# Reading the interface between a minibinder and bacterial HU

The binder covers a surface of the bacterial DNA-binding protein HU that has two characters: a hydrophobic patch rich in phenylalanine, and an adjoining stretch of strands lined with positively charged lysine and arginine.

Target sequence: MTKADIVNEITKKTGADKQAVLNTLEAFMDTVKESLSREENVYLRGFGSFIVKKRAQKTARNISKNTTIIIPEHNIPAFKPAKTFTLSVKK

Starting binder, an 89-residue helical protein: DSPDERESIKDIKEMLEFMELATSLIKRLLKKGEKKYALLIALLVAMVMMKSGMVEAHFAYLEGNDSKEVKELKKRFKRAVKNFKKVMQ

Here is the predicted structure of the unmutated complex.
């Protein structure tokens, strides 16, 4: 699913202005990406947090293809849902 | 599994739970006519599930892990994406 696909689906379902949806999505993604590139988490009270974690270098094998790849040390993003959000929806 | 792989498995599980619960919430909000809230939640799900985004980065880190648990998480992710698209149709 591309960004354009997401904008179209949200616009279609919500009836919101397409340009407003696009601008909001782009600004949100840019803000989160820039914050995580500086290793600064993004906290959304009541919903969750976008965080950055570090992953050590590893060697991975694709056993079915008998190939080996090296995945270098890198930062990886994650989203941690707020416990209050999870509990409120499960009701 | 290495400690980092186990942490990525945990992170995937948390993100999938969010996607699943948020999709259910979106469905209820749209039925009630709460379009602004539905839009906000949908943007969060879209950020989590985008192809070059968070969940796929963790599956890429798990390359070569063919355990039943990882295979089941991949199936669960595909189903979560499908269900989100269905609700947003």
């Amino acid at each position: 699913m591309t960004k354009a696909d997401i904008v179209n689906e949200i616009t279609k379902k919500t009836g919101a202005d397409k340009q407003a949806v696009l601008n909001t999505l782009e600004a949100f993604m840019d803000t989160v990406k820039e914050s995580l590139s500086r290793e600064e988490n993004v906290y959304l009270r009541g919903f969750g947090s976008f965080i950055v974690k570090k992953r050590a270098q590893k060697t991975a094998r694709n056993i079915s293809k008998n190939t080996t790849i090296i995945i270098p040390e890198h930062n990886i993003p994650a989203f941690k849902p707020a416990k209050t959000f999870t509990l409120s929806v499960k009701k | 599994d290495s400690p980092d792989e186990r942490e990525s498995i945990k992170d995937i599980k948390e993100m999938l739970e969010f996607m699943e619960l948020a999709t259910s919430l979106i469905k209820r909000l749209l039925k009630k006519g709460e379009k602004k809230y539905a839009l906000l939640i949908a943007l969060l799900v879209a950020m989590v599930m985008m192809k070059s985004g968070m969940v796929e980065a963790h599956f890429a880190y798990l390359e070569g892990n063919d355990s039943k648990e990882v295979k089941e998480l991949k199936k669960r992710f595909k189903r979560a994406v499908k269900n989100f698209k269905k609700v947003m149709q």

At the outset, acidic residues on binder helix 1 pair with HU's K53, R55, K58 and K90, while helix 2 lays hydrophobic side chains against HU's M29, F47, F50 and F79. All structures and binding effects described here are computed, not measured.

Each candidate is made from the best design so far, the incumbent, and compared with it. Edits always refer to the binder, and target residues are marked as HU's.

## 1. M50L/E63I

M50L/E63I gives a large predicted gain and becomes the incumbent. On helix 2, M50 rests against HU's M29, whereas L50 nestles among HU's F28, M29, V32, K33 and F50. Loop residue 63 keeps its backbone hydrogen bond to HU's K58 but leaves HU's A60 and I69. Better filling of the hydrophobic patch is a plausible cause, although the pose shifts and neither edit is tested alone.

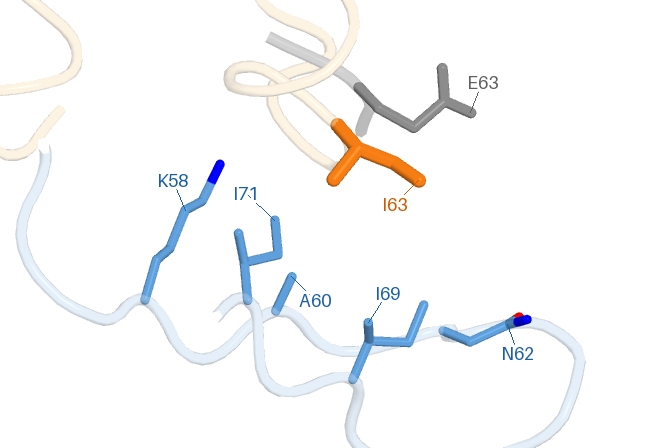
E63I near HU's K58, A60 and I69, with the old side chain gray, the new one orange and target residues blue. The close-ups each come from a single predicted structure, whose polar contacts are dashed; only those that persist from model to model count as bonds in the text.

## 2. L30E/G33N/K51F

L30E/G33N/K51F brings a large predicted loss. E30 adds a salt bridge to HU's K13, N33 remains peripheral, and F51 reaches HU's F50 as well as F79. These look favorable locally, but on helix 1, L21 parts from HU's T86, and L25 from HU's F85 and V89, which may outweigh them.

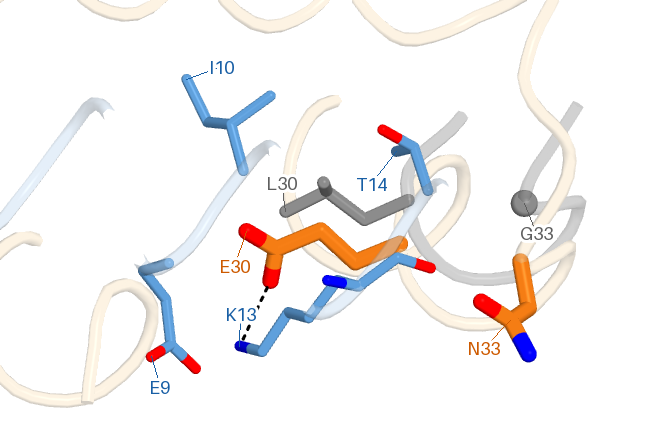
L30E/G33N beside HU's K13 and T14.

## 3. E5D/L30R

With E5D/L30R, the predicted loss is large. The shorter D5 preserves the salt bridge to HU's K58. R30 gives up leucine's contact with HU's K13 and only grazes HU's M1, T2 and D5, perhaps because like charges repel. Nearby, binder K35 loses its hold on HU's T14 and G15.

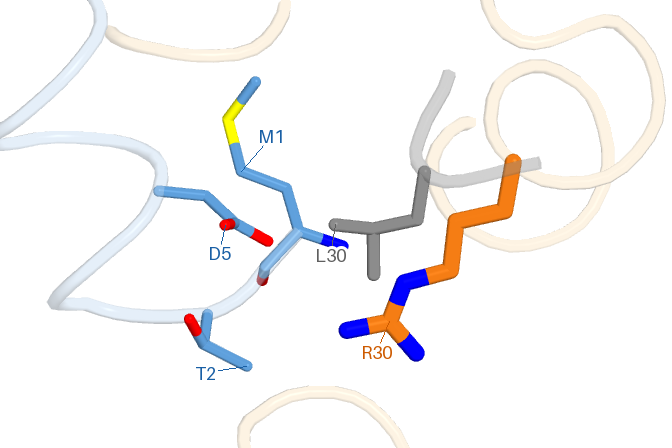
L30R near HU's M1, T2 and D5, with the old binder laid onto the new pose.

## 4. M47G/H58L

M47G/H58L produces a large predicted loss, and the complex cannot be modelled reliably. In the incumbent, M47 lies against HU's F28, F47 and F50, while H58 touches HU's I76 and hydrogen-bonds to the backbone of HU's P77. Glycine removes a side chain and tends to destabilize helices, and leucine's side chain cannot hydrogen-bond, so either edit could be responsible.

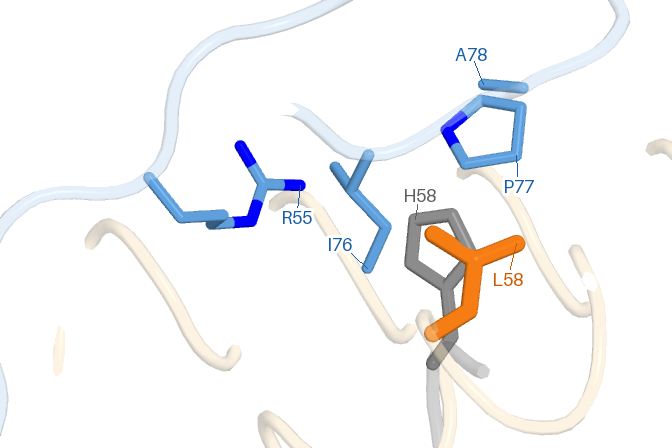
H58L beside HU's I76 and P77, with the variant laid onto the earlier pose.

## 5. A22Y/R28E

A22Y/R28E results in a large predicted loss. Tyrosine reaches HU's F47 and F85, where alanine only skims the latter, and E28 loses arginine's faint contact with HU's V89. The pose shifts, breaking the salt bridge from E17 to HU's K90. The bulky ring may be displacing helix 1.

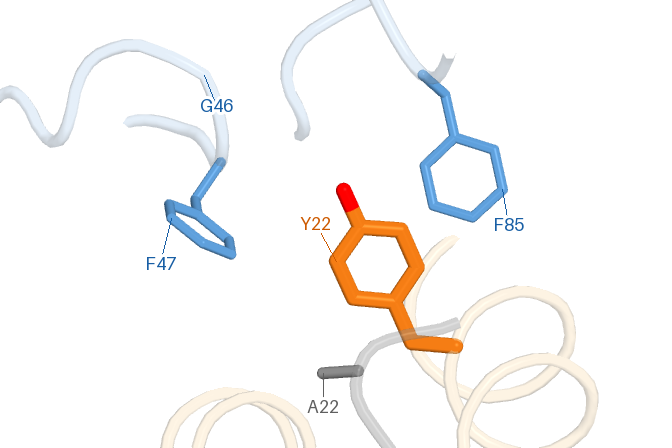
A22Y with HU's G46, F47 and F85.

## 6. M49V/L62E

For M49V/L62E, the outcome is a large predicted loss. The shorter V49 retains HU's M29 but no longer reaches HU's I6. Replacing a marginal leucine, E62 forms salt bridges with HU's R55 and K58, while S8 and E5 lose their respective bonds to those residues. The new acid may simply compete for partners already engaged.

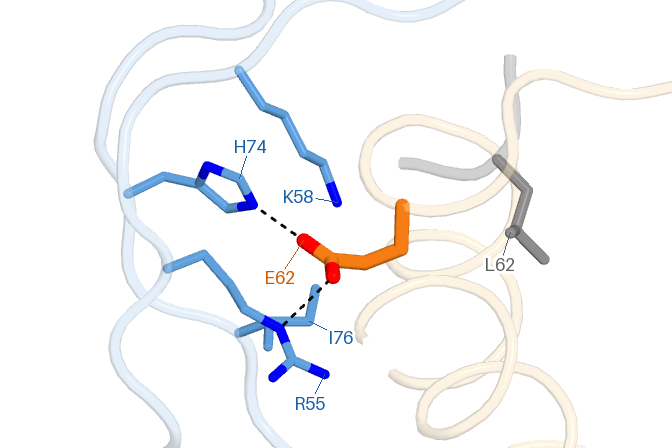
L62E among HU's R55, K58, H74 and I76.

## 7. E14D/L30S

E14D/L30S comes out as a predicted loss. Both smaller side chains keep their partners: HU's K80 and P81 for D14, and HU's K13 for S30. Those contacts do not explain the result, though elsewhere L25 separates from HU's F85, and A42 from HU's T24.

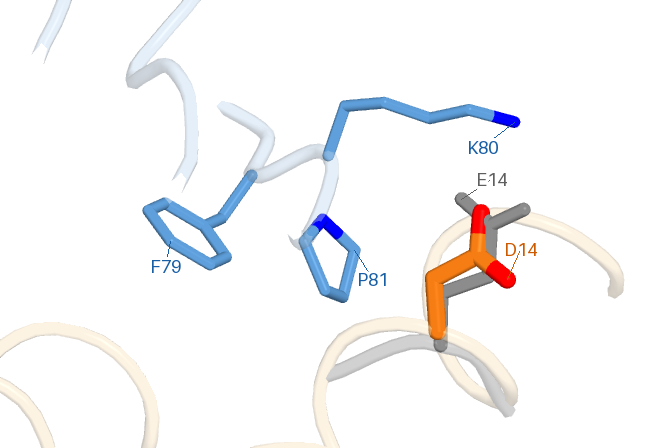
E14D next to HU's F79, K80 and P81.

## 8. V48I/M54I

V48I/M54I yields a predicted gain and is carried forward. Position 48 has no persistent contact with HU before or after. I54 keeps methionine's contacts with HU's F50 and P77 but drops those with HU's A78 and F79. The contacts offer no clear reason for the gain; better packing within the binder is one possibility.

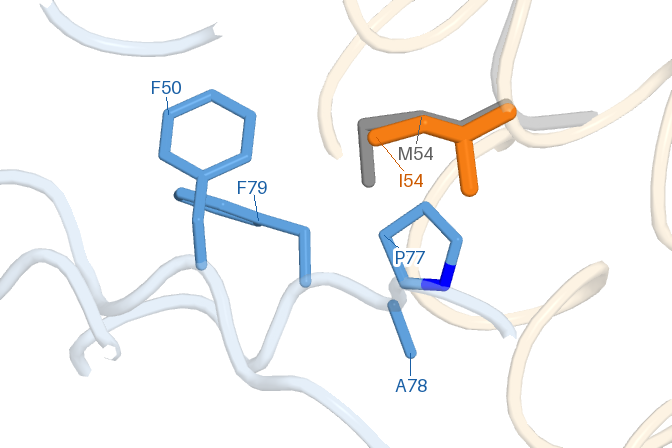
M54I with HU's F50, P77, A78 and F79.

## 9. D4Q/L21H/H58D

D4Q/L21H/H58D leads to a large predicted loss, with no trustworthy binding arrangement. Judged from the incumbent, Q4 removes a negative charge beside HU's R55, and H21 puts a polar ring where leucine meets HU's T86, V89 and K90. D58 replaces the histidine at HU's I76 and P77, a residue also removed in candidate 4.

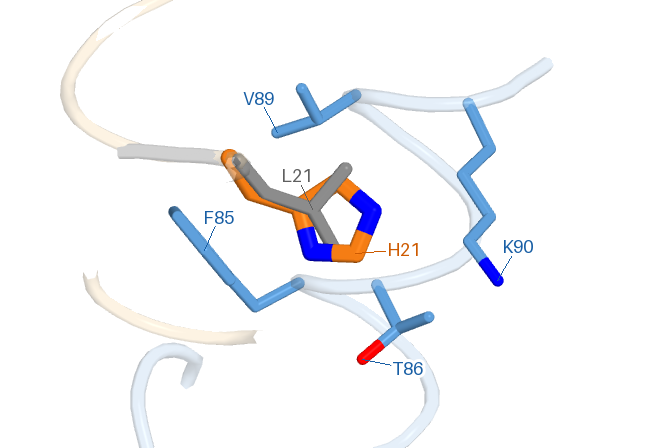
L21H near HU's T86, V89 and K90, with the variant laid onto the earlier pose.

## 10. E14S/I63R

E14S/I63R incurs a large predicted loss and leaves the binder's placement uncertain. Serine cannot reproduce the salt bridge from E14 to HU's K80. Position 63 bonds to HU's K58 through the backbone, which arginine could also do, but its positive charge is probably unwelcome beside that lysine.

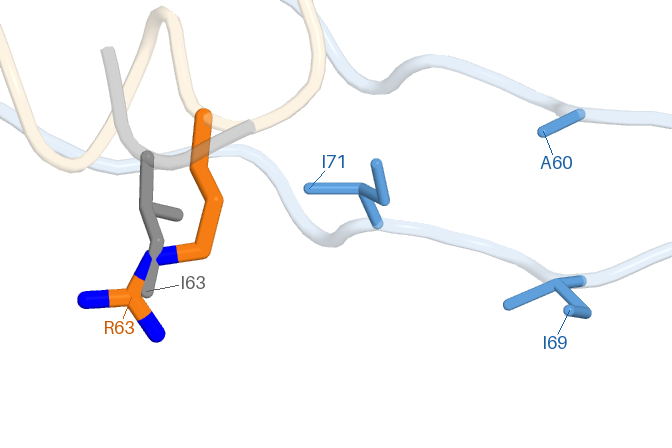
I63R with HU's A60, I69 and I71.

## 11. E14I/A38V

The pair E14I/A38V shows a large predicted loss. I14 still touches HU's P81 but has no charge to offer HU's K80. On helix 2, position 38 exchanges HU's T14 for HU's F47 as the pose shifts, and E7 loses its salt bridge to HU's R55. Both the missing acid and valine's added bulk could contribute.

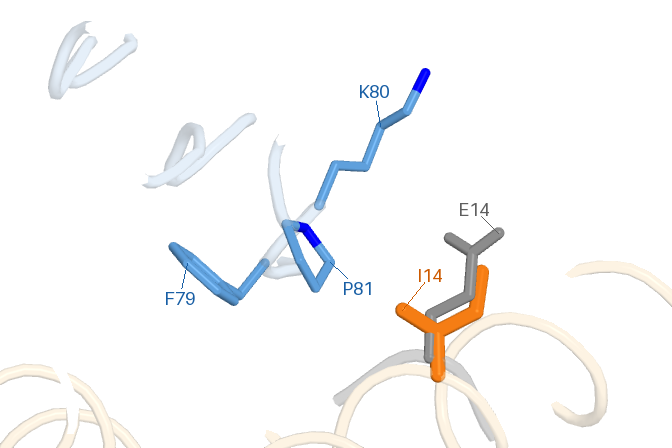
E14I beside HU's K80 and P81.

## 12. I48V/E56N

I48V/E56N registers a large predicted loss. The restored valine touches HU's F79, unlike isoleucine, while position 56 makes no lasting contact in either form. Binder K35 and A38 both lose HU's T14. Together with candidate 8, this hints that I48 helps indirectly, although the charge removed at 56 may matter too.

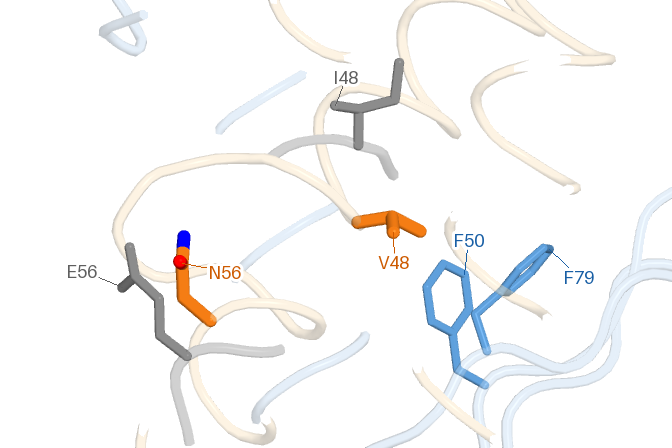
I48V/E56N with HU's F50 and F79.

## 13. A42W/K51Y

From A42W/K51Y comes a large predicted loss. Tryptophan presses against HU's I6, I10 and L25, where alanine makes only glancing contacts, and Y51 adds HU's F50 to lysine's contact with HU's F79. Yet M15, K35 and K85, one on each binder helix, all lose contacts. Accommodating the large rings may loosen the wider fit.

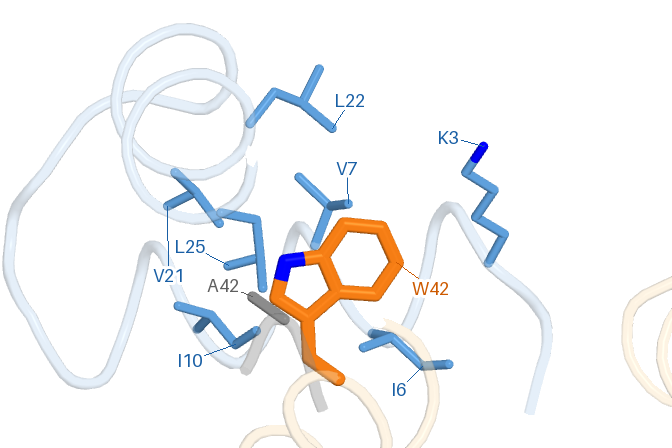
A42W among HU's I6, I10, V21 and L25.

## 14. F18G/A60S/M88V

F18G/A60S/M88V gives a large predicted loss, and no dependable pose emerges. The incumbent's F18 sits against HU's F79, P81 and F85, and M88 on helix 3 against HU's M1, I6, E9 and I10. Shrinking both probably strips away useful hydrophobic packing. A60 only brushes HU's I71, making serine a less obvious cause.

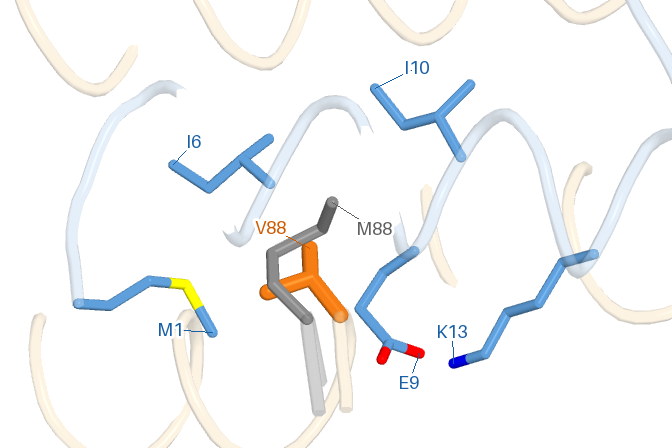
M88V near HU's M1, I6, E9 and I10.

## 15. E5Y/G33Y

E5Y/G33Y amounts to a predicted loss. Y5 forfeits the salt bridge to HU's K58 and finds no stable replacement. Y33 makes fuller contact with HU's K13 than glycine does, but this may not repay the lost charge pair or the reduced flexibility of the loop.

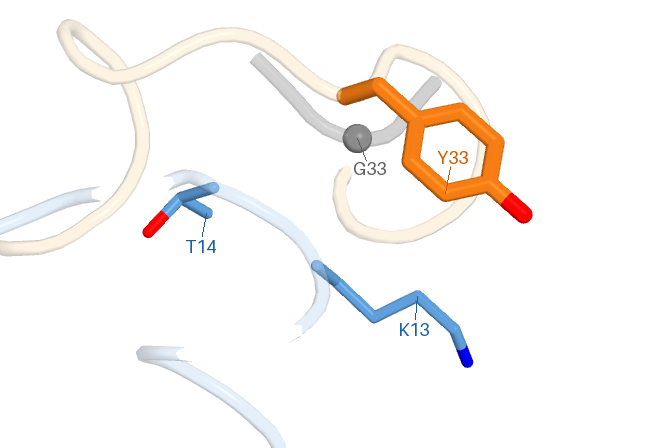
G33Y beside HU's K13 and T14.

## 16. D11M/L44F

With D11M/L44F, there is a large predicted loss. M11 still lies against HU's K53 and A78, but aspartate's salt bridges to HU's K53, R55 and K80 vanish. F44 keeps HU's F47 and trades HU's F85 for F28 in a shifted pose. Removing an acid from so basic a cluster is a likely cost, though it is not isolated here.

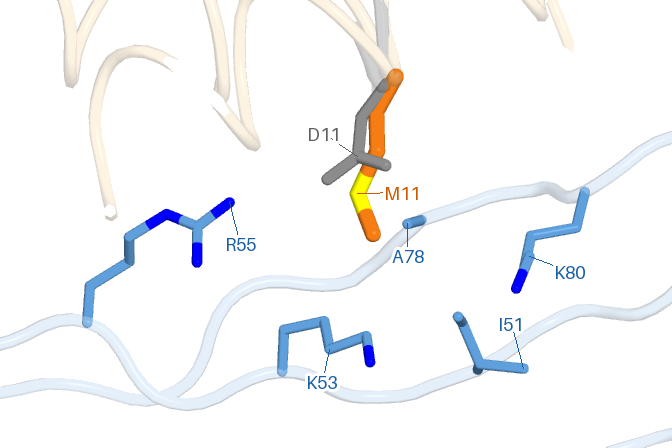
D11M among HU's K53, R55, A78 and K80.

## 17. E7G/L50H/L62Y

E7G/L50H/L62Y causes a large predicted loss, with no convincing model of the complex. Glycine cannot make E7's salt bridges to HU's K53 and R55. H50 would bury a polar ring among HU's F28, M29, V32 and F50, and Y62 adds bulk where leucine hardly meets HU's K58. Their separate effects are unknown.

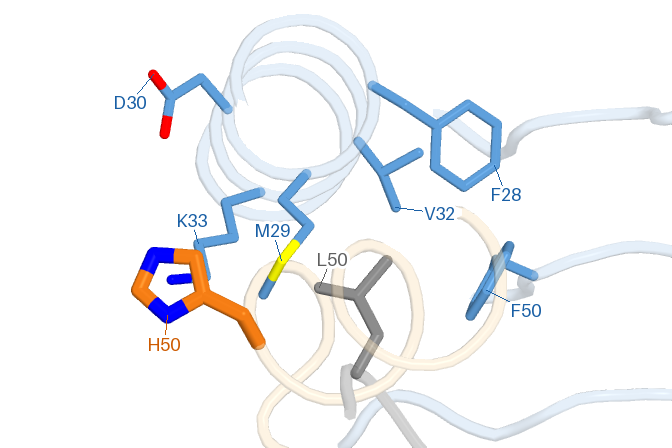
L50H among HU's F28, M29, V32 and F50, with the variant laid onto the earlier pose.

## 18. E34D/L43I/K51I

E34D/L43I/K51I delivers a predicted gain and takes over as incumbent. Loop residue 34 stays at the fringe, near HU's K13 and T14. I43 adds HU's T24 while keeping HU's F28, and I51 adds HU's F50 while keeping HU's F79. An uncharged side chain plausibly suits these rings better than lysine. However, F51 and Y51 reach the same pair in losing candidates, so size or the accompanying edits may decide the result.

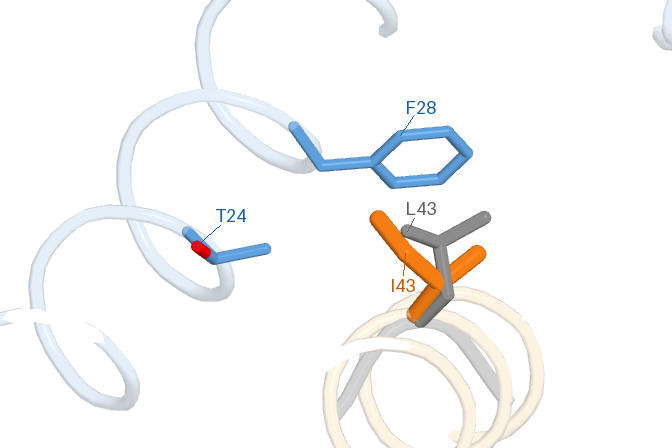
L43I next to HU's T24 and F28.

## 19. S8D/I54M/E72K

S8D/I54M/E72K leaves predicted binding essentially unchanged, so the incumbent stays. D8 turns serine's hydrogen bond with HU's R55 into a salt bridge, M54 regains HU's A78, and position 72 on helix 3 remains off the interface. Meanwhile, I63 loses its backbone bond to HU's K58. The effects may cancel, or each may be small.

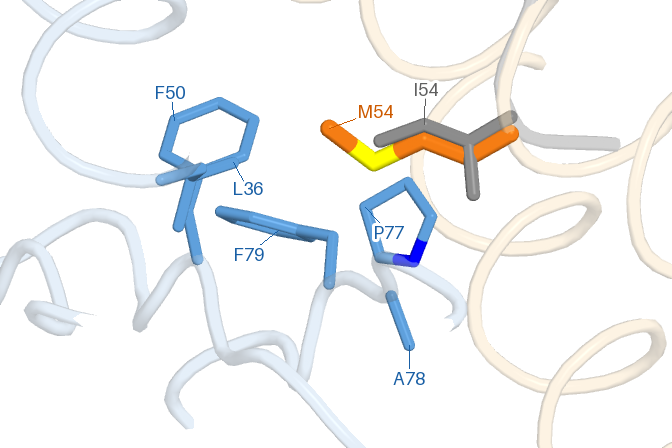
I54M with HU's F50, P77 and A78.

## The resulting design

The best design is candidate 18, a large predicted gain over the start, with a confidently modelled interface. It carries E34D/L43I/V48I/M50L/K51I/M54I/E63I.

Final sequence: DSPDERESIKDIKEMLEFMELATSLIKRLLKKGDKKYALLIAILVAMIMLISGIVEAHFAYLIGNDSKEVKELKKRFKRAVKNFKKVMQ

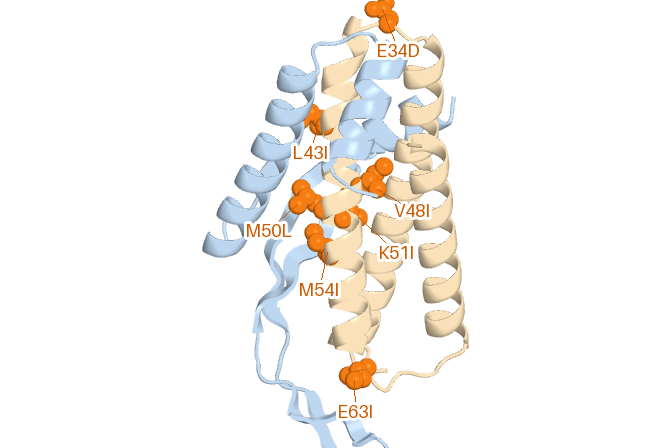
The whole final complex, with HU pale blue, the binder pale orange and side chains that differ from the start as orange spheres.

## What HU wants from a binder

Because the edits come in groups, preferences at single positions remain inferences. The predictions favor medium-sized hydrophobic side chains along helix 2: I43, L44, M47, L50, I51 and I54 together cover HU's F28, M29, F47, F50 and F79. Isoleucine also seems preferred at 48, despite making no steady contact. Around this core, F18, L21 and L25 supply nonpolar packing in the region of HU's F85 and V89, L30 meets HU's K13, and M88 covers HU's I6 and I10.

At the basic strands, the predictions favor keeping the acids E5, E7 and D11 opposite HU's K53, R55 and K58, with E14 near HU's K80 and P81. They also favor histidine at 58, which combines packing with a hydrogen bond to the backbone of HU's P77.

The changes to avoid, on this evidence, are removing those acids, putting glycine or polar groups into hydrophobic contacts, and replacing the small A22 or A42 with large rings. A new contact or salt bridge often accompanies a predicted loss, so judge each edit by what the rest of the interface gives up.